Point mutations in a minibinder against the terminase small subunit

The starting design was a helical minibinder of 72 residues that lay against the terminase small subunit through its second and third helices. All structures and effects on binding described here came from computational prediction, not from laboratory measurement.

Target sequence: MRFTGRLKGRLIDCHTILFESEEDFRQAYDELKAYEKLTLEIKPYRAKRSLDANSYLWVLLDKLADKLDITRWQAYLNELKSHGAFEYIPLREKDIYLAQSVFRIVIDRGAQEVKDLKGRAETLHTLQCYKGSSKYNTKEMSRLIKGVLEDCREVGIPDADLLTPDEKEELRQKWGIEL

Starting design: SEAIKKIYRMYNEGIYPDKDSLLSYIASTLAEFMQNYPGEKEVIRQLDRLAHAAEEGSDEEFRKALEKYAAQ

Computed backbone of the complex, before any changes:
């Protein structure tokens, strides 16, 4: 079980902490107090916003894929290439496979000769690398979802069939995604 | 196909850091085929199924699918 919250007050002693949960802890407390020993794991908070918004992304991708008669993975990769977050990474040819093992799409934009630290010539490839959407922040996910919605409209999927009003409001309220 | 046999060798030899890295390699291979070899429909279909199994399937389901496609 997991709770989000913060440490509160001062450290009482070397062995006691006060944690203020954002969620109601009463049911968990009643279950856990029966045990003589518990294991506690506390980590810095990391928002999983892109994972939940990623679920709505796949709803849209499934509709797009059905309309275009392609698979959901084909639709996904096409939409990442059109609207996804990418970065440019210079790598030697022998290291290109490392980028292919990290990114969902790797496009070689060309090679150039440079000099290493010892002045020797070596060839660097400039790779345009698109990361998977599960790693997107809110801005990157908003851009991707907007692009997918535009592509859905262009192929004739009506807005009423894309997202319900409740889903659109959830994206806006919870994730800051305005559609 | 040679692309799937390469993925099978990578899987068997363990020359990838984790499962997501192998999924990335499968996905980038699929993207390359879609762009450069769209006529290779069976290979594209197999890569698609491997990507789905790697993301949502069990390790055993993925292994079985990969073995099957690599034997073809």
């Amino acid at each position: 079980m997991r709770f989000t919250g913060r440490l509160k007050g001062r450290l009482i002693d070397c062995h006691t902490i006060l944690f203020e949960s954002e969620e109601d802890f009463r049911q968990a407390y009643d279950e856990l107090k029966a045990y003589e020993k518990l294991t506690l794991e506390i980590k810095p908070y990391r928002a999983k916003r892109s994972l939940d918004a990623n679920s709505y992304l796949w709803v849209l991708l499934d509709k797009l894929a059905d309309k275009l008669d392609i698979t959901r993975w084909q639709a996904y990769l096409n939409e990442l290439k059109s609207h996804g977050a990418f970065e440019y990474i210079p790598l030697r040819e022998k290291d290109i496979y490392l980028a292919q093992s990290v990114f969902r799409i790797v496009i070689d934009r060309g090679a150039q000769e440079v000099k290493d630290l010892k002045g020797r010539a070596e060839t660097l490839h400039t790779l345009q690398c698109y990361k998977g959407s599960s790693k997107y922040n809110t801005k990157e996910m908003s851009r991707l979802i907007k692009g997918v919605l535009e592509d859905c409209r262009e192929v004739g999927i009506p807005d009423a069939d894309l997202l319900t009003p409740d889903e659109k409001e959830e994206l806006r309220q919870k994730w800051g995604i305005e559609l | 196909s040679e692309a799937i046999k390469k993925i099978y060798r990578m899987y068997n030899e363990g020359i990838y850091p984790d499962k997501d890295s192998l999924l990335s390699y499968i996905a980038s291979t699929l993207a390359e085929f879609m762009q450069n070899y769209p006529g290779e429909k069976e290979v594209i279909r197999q890569l698609d199924r491997l990507a789905h199994a790697a993301e949502e399937g069990s390790d055993e389901e993925f292994r079985k699918a990969l073995e099957k496609y690599a034997a073809q």

Helix 2 supplied most of the interface. Its Asp20 formed salt bridges with target Arg104 and Lys135, while its Ser24, Tyr25 and Ser28 hydrogen-bonded to the target backbone between Gln100 and Arg104. Binder Leu23, Ala27, Leu30 and Met34 covered a patch around target Trp73 and Leu77. From helix 3, Ala51 rested on target Trp73 and Glu56 paired with target Arg72. All mutations below were in the binder, each made on the best design so far, termed the incumbent.

(1) Gln35→Met replaced a helix 2 residue that hydrogen-bonded to target Lys81. The design came out far behind the start in the prediction and was dropped. It could not be placed reliably on the target. Methionine is similar in length but lacks the amide oxygen, so loss of the bond to lysine was a likely cause.

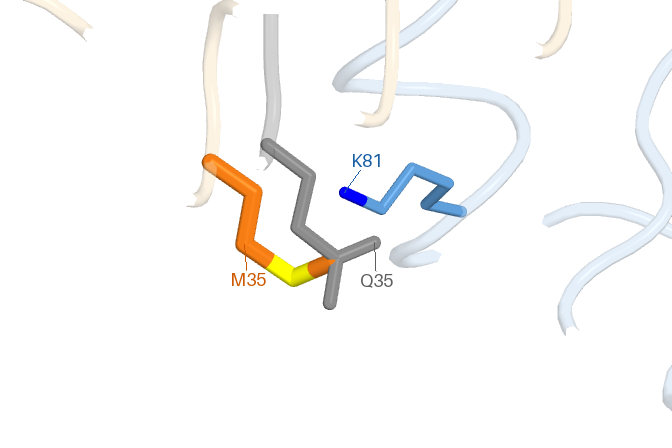
Gln35→Met beside target Lys81, with the old side chain in gray, the new one in orange and the target residue in blue. The close-ups each come from a single predicted structure, whose polar contacts are dashed; the text counts only contacts that most of the models share.

(2) Asp48→Ile altered a helix 3 residue that lay against target Thr71 and hydrogen-bonded to it. The mutation was predicted to impair binding severely and was not kept. No dependable binding mode emerged, plausibly because branched, nonpolar isoleucine cannot accept the hydrogen bond.

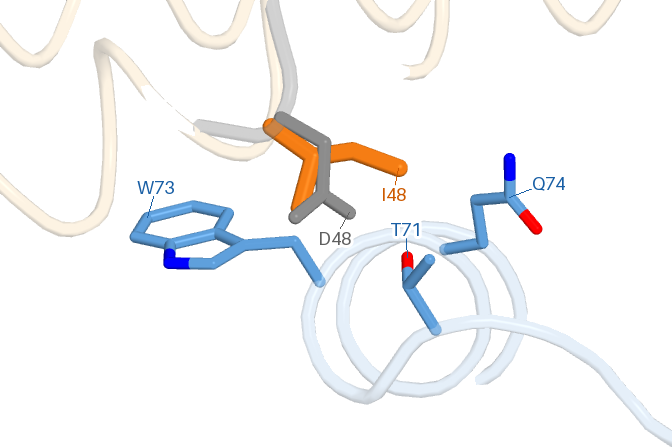
Asp48→Ile near target Thr71, Trp73 and Gln74, with the variant superimposed on the earlier pose.

(3) Ala31→Ile enlarged a helix 2 residue that grazed target Leu77 and Ile105. Affinity was expected to be greatly reduced, and the start remained the incumbent. The binder's placement became uncertain, suggesting too little room for isoleucine despite the hydrophobic neighbors.

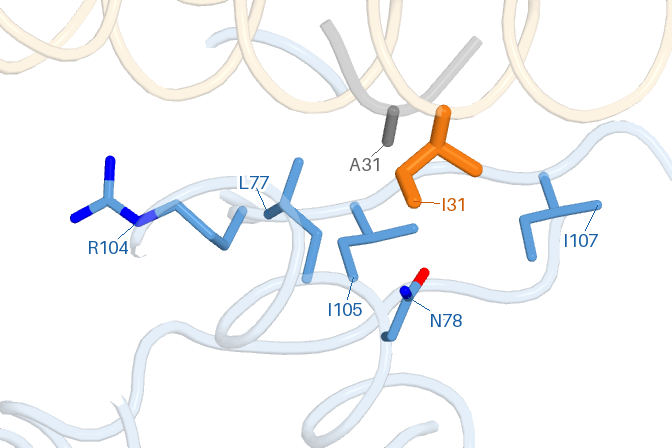
Ala31→Ile among target Leu77, Asn78, Arg104, Ile105 and Ile107.

(4) His52→Leu changed a helix 3 residue in slight contact with target Arg72 and Trp73. The design came out about level in the prediction and was not adopted. Leucine brushed the same residues, so neither side chain seemed to contribute much.

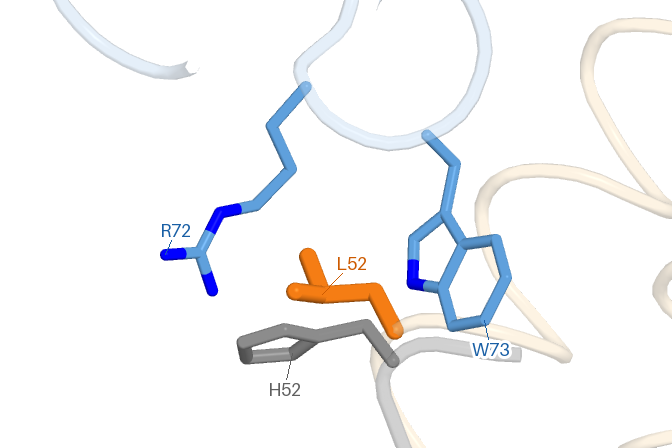
His52→Leu beside target Arg72 and Trp73.

(5) Ser21→Glu placed a charge on helix 2, where serine lightly touched target Ser101. This was predicted to destabilize the complex, and serine was retained. Glutamate made the same marginal contact, and binder Ser24 gained a hydrogen bond to the backbone of target Ser101. These contacts did not explain the setback.

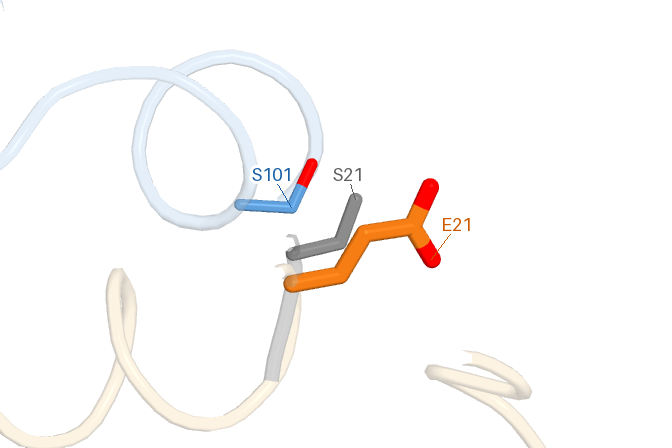
Ser21→Glu beside target Ser101.

(6) Ser28→Pro replaced a helix 2 residue that hydrogen-bonded to the backbone of target Gln100 and, through its own backbone, to that of Arg104. The design fell behind in the prediction and was set aside. Proline made no lasting target contact, and the binder shifted. Its Ser24 lost packing with target Val102 and a bond to Arg104, and its Tyr25 lost the backbone bond to target Gln100. Binder Met34 now met target Thr71, while binder His52 and Glu55 reached target Trp58. Proline, which lacks both a hydroxyl and a backbone NH, probably disrupted the local bonding and distorted the helix.

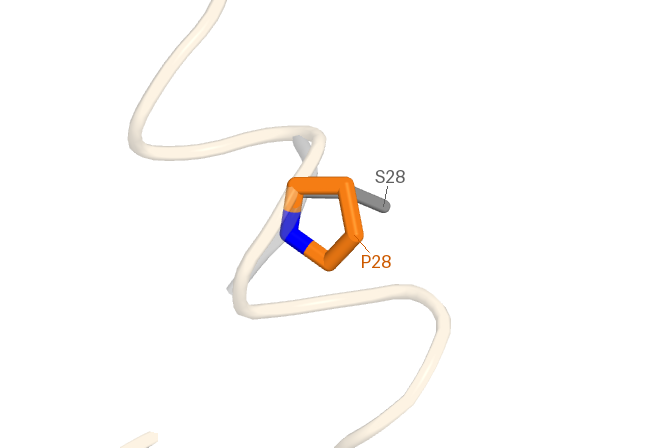
Ser28→Pro, with the old binder superimposed on the new pose.

(7) Ala53→Val modified a helix 3 position with no persistent target contact. The mutation was expected to enhance affinity, and this design became the incumbent. Valine also stayed clear of the target, and binder Ala27 lost its packing against target Arg104. The contacts did not account for the gain, although better packing within the binder was one possibility.

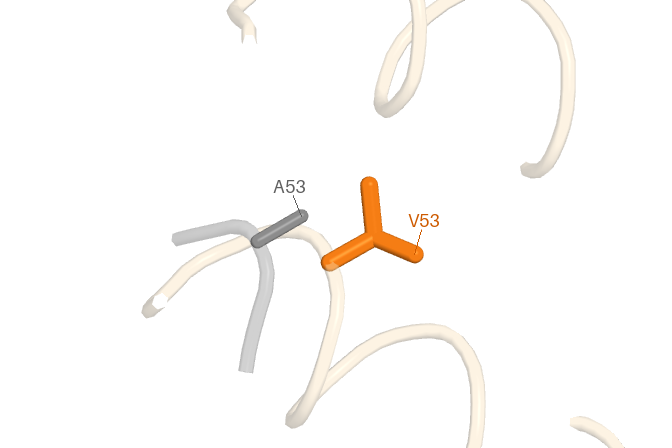
Ala53→Val in the binder, with no target residue near enough to show.

(8) Glu55→Asp shortened a helix 3 side chain that, in the new incumbent, formed a salt bridge with target Arg72. The design came out ahead in the prediction, and Asp55 was carried forward with Val53. Aspartate lay against target Trp73 in place of making the salt bridge. The shorter side chain may have fitted better beside the indole ring while preserving the charge.

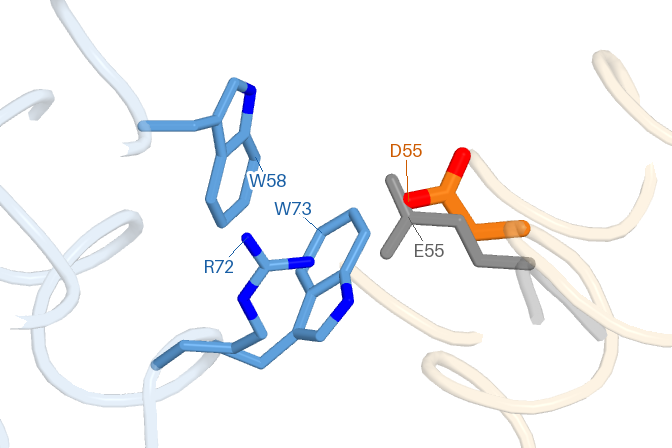
Glu55→Asp near target Trp58, Arg72 and Trp73.

(9) Glu32→Asp shortened a helix 2 side chain that only skimmed target Gln100. Predicted binding was essentially unchanged, so glutamate stayed. Aspartate had no consistent target contact, implying that the original one mattered little.

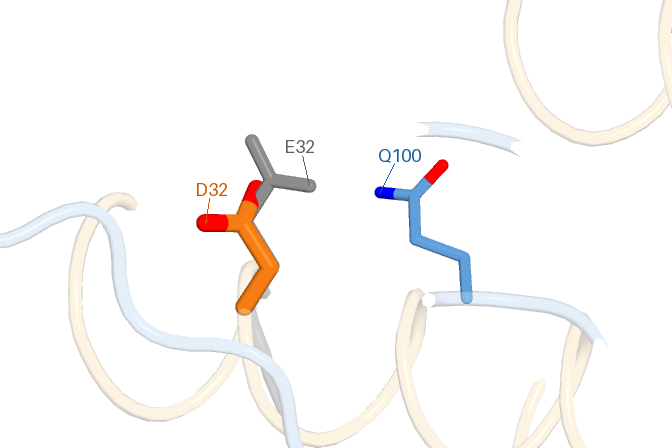
Glu32→Asp near target Gln100.

(10) Tyr16→Phe removed the hydroxyl from a loop residue that had no sustained contact with the target. It was predicted to improve binding and joined Val53 and Asp55 in the incumbent. Phenylalanine only brushed target Ser101, but binder Ile15 now packed against target Tyr97, and binder Ser21 against Ser101. The less polar ring may have let the loop settle closer to the target.

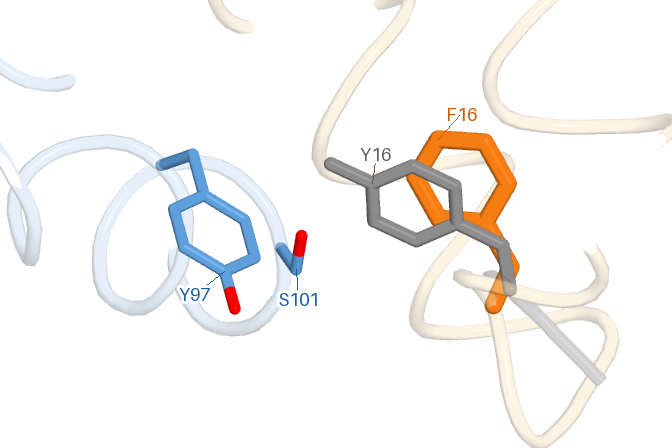
Tyr16→Phe near target Tyr97 and Ser101.

(11) Glu32→Pro changed the helix 2 residue that still grazed target Gln100. The complex was predicted to be strongly destabilized, and the mutation was discarded. Proline held no target contact, although binder Ser28 gained hydrogen bonds to the backbone of target Phe103 and Arg104, and binder Ala31 packed against target Leu77. Since aspartate had been tolerated here, strain on the helix was a likelier cause than the lost contact.

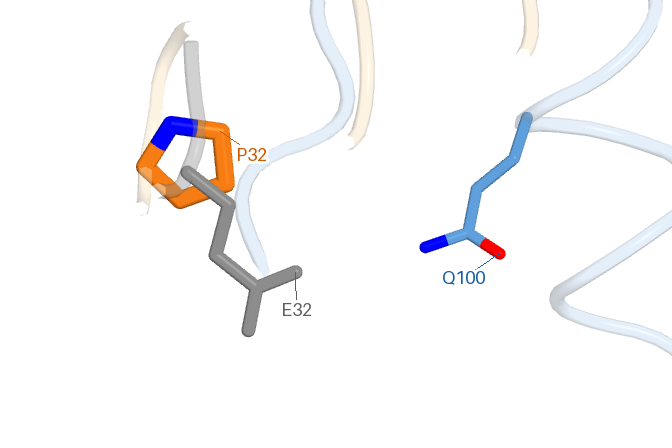
Glu32→Pro near target Gln100.

(12) Leu30→Phe introduced an aromatic ring on helix 2, where leucine rested on target Leu77. Expected affinity stayed about the same, and the incumbent stood. Phenylalanine reached target Trp73 and Gln74 as well as Leu77, and binder Met34 gained packing against that leucine. The site apparently had room for the ring, but broader contact brought no evident advantage.

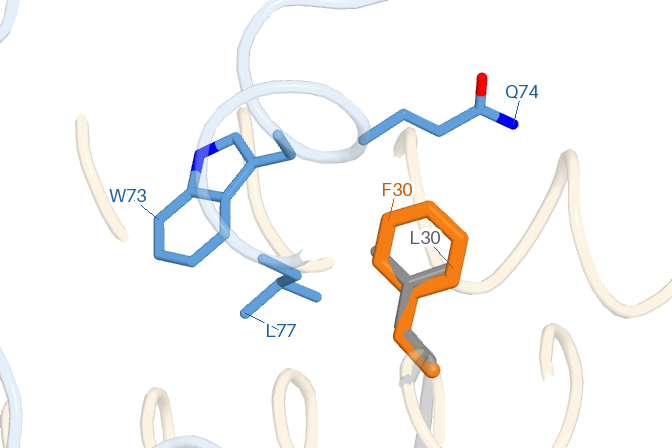
Leu30→Phe among target Trp73, Gln74 and Leu77.

(13) Ser24→Tyr replaced a helix 2 residue that nestled against target Ser101 and Val102 and hydrogen-bonded to Arg104 and the Val102 backbone. The prediction put this design far behind the incumbent, and it was dropped. No reliable bound arrangement was found. The ring was probably too large for the site and could not place its hydroxyl where serine did.

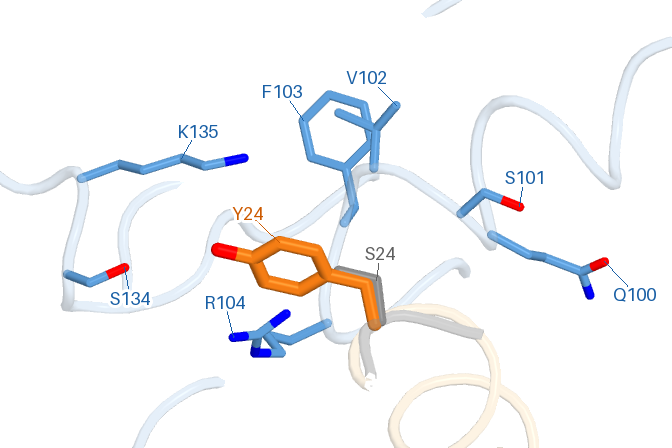
Ser24→Tyr near target Ser101, Val102, Arg104 and their neighbors, with the variant superimposed on the earlier pose.

(14) Ser21→Leu put a larger, nonpolar side chain where serine now packed against target Ser101. A large reduction in affinity was expected, and serine was kept. Leucine maintained that packing, and binder Ser28 gained a hydrogen bond to the backbone of target Phe103, so the contacts offered no clear explanation. Together with the glutamate result, this suggested a preference for a small residue.

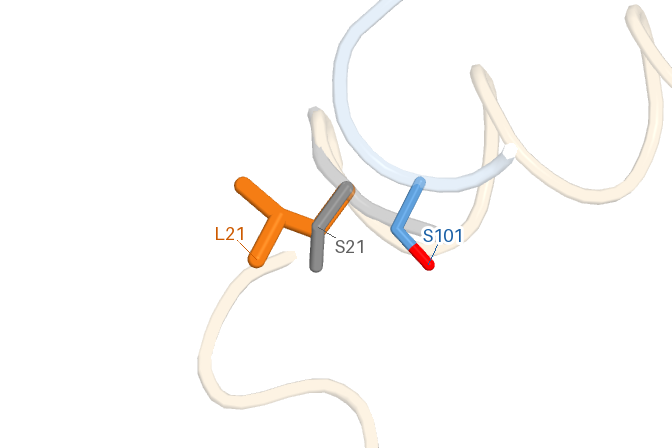
Ser21→Leu beside target Ser101.

(15) Leu23→Tyr altered a helix 2 residue seated against target Trp73 and Arg104. Binding was predicted to be badly impaired, leaving the incumbent in place. The variant had no well-defined position on the target, perhaps because a rigid ring with a polar tip could not fit the space leucine filled.

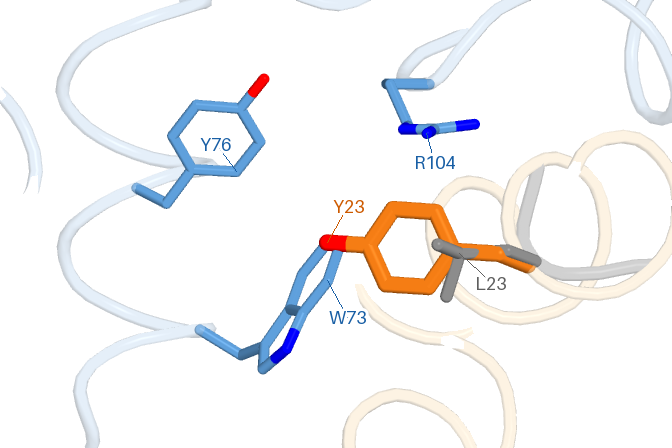
Leu23→Tyr near target Trp73, Tyr76 and Arg104, with the variant superimposed on the earlier pose.

The best design overall was design 10, carrying Tyr16→Phe, Ala53→Val and Glu55→Asp. It came out far ahead of the start in the prediction, and its interface was modelled with confidence.

Final design: SEAIKKIYRMYNEGIFPDKDSLLSYIASTLAEFMQNYPGEKEVIRQLDRLAHVADEGSDEEFRKALEKYAAQ

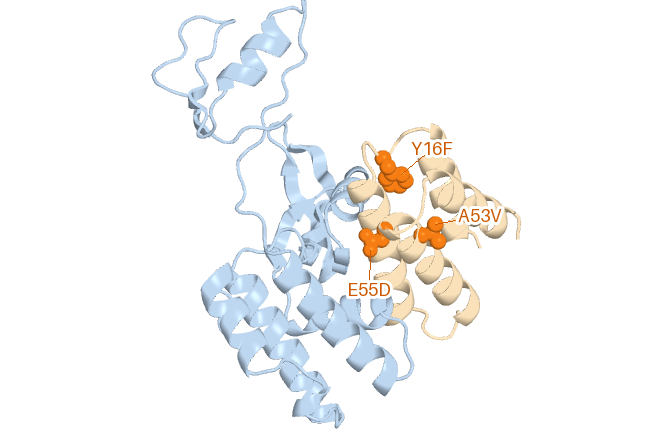
The final complex, with the target in pale blue, the binder in pale orange and the side chains that differ from the start as orange spheres.

For this target, the predictions favored a binder with an unbroken helix 2 bearing small residues at Ser21, Ser24 and Ala31, and an aliphatic Leu23 against target Trp73 and Arg104. They also favored hydrogen-bonding side chains at binder Gln35 and Asp48, facing target Lys81 and Thr71. The salt bridges of binder Asp20 and Glu56 persisted, but those residues were never varied. Predicted gains came from conservative changes at or beyond the edge of the interface: phenylalanine at binder position 16, valine at 53 and aspartate at 55. Phenylalanine at 30, aspartate at 32 and leucine at 52 were merely tolerated. The predictions argued against added bulk at binder positions 21, 23, 24 and 31, nonpolar replacements at 35 and 48, and proline at 28 or 32.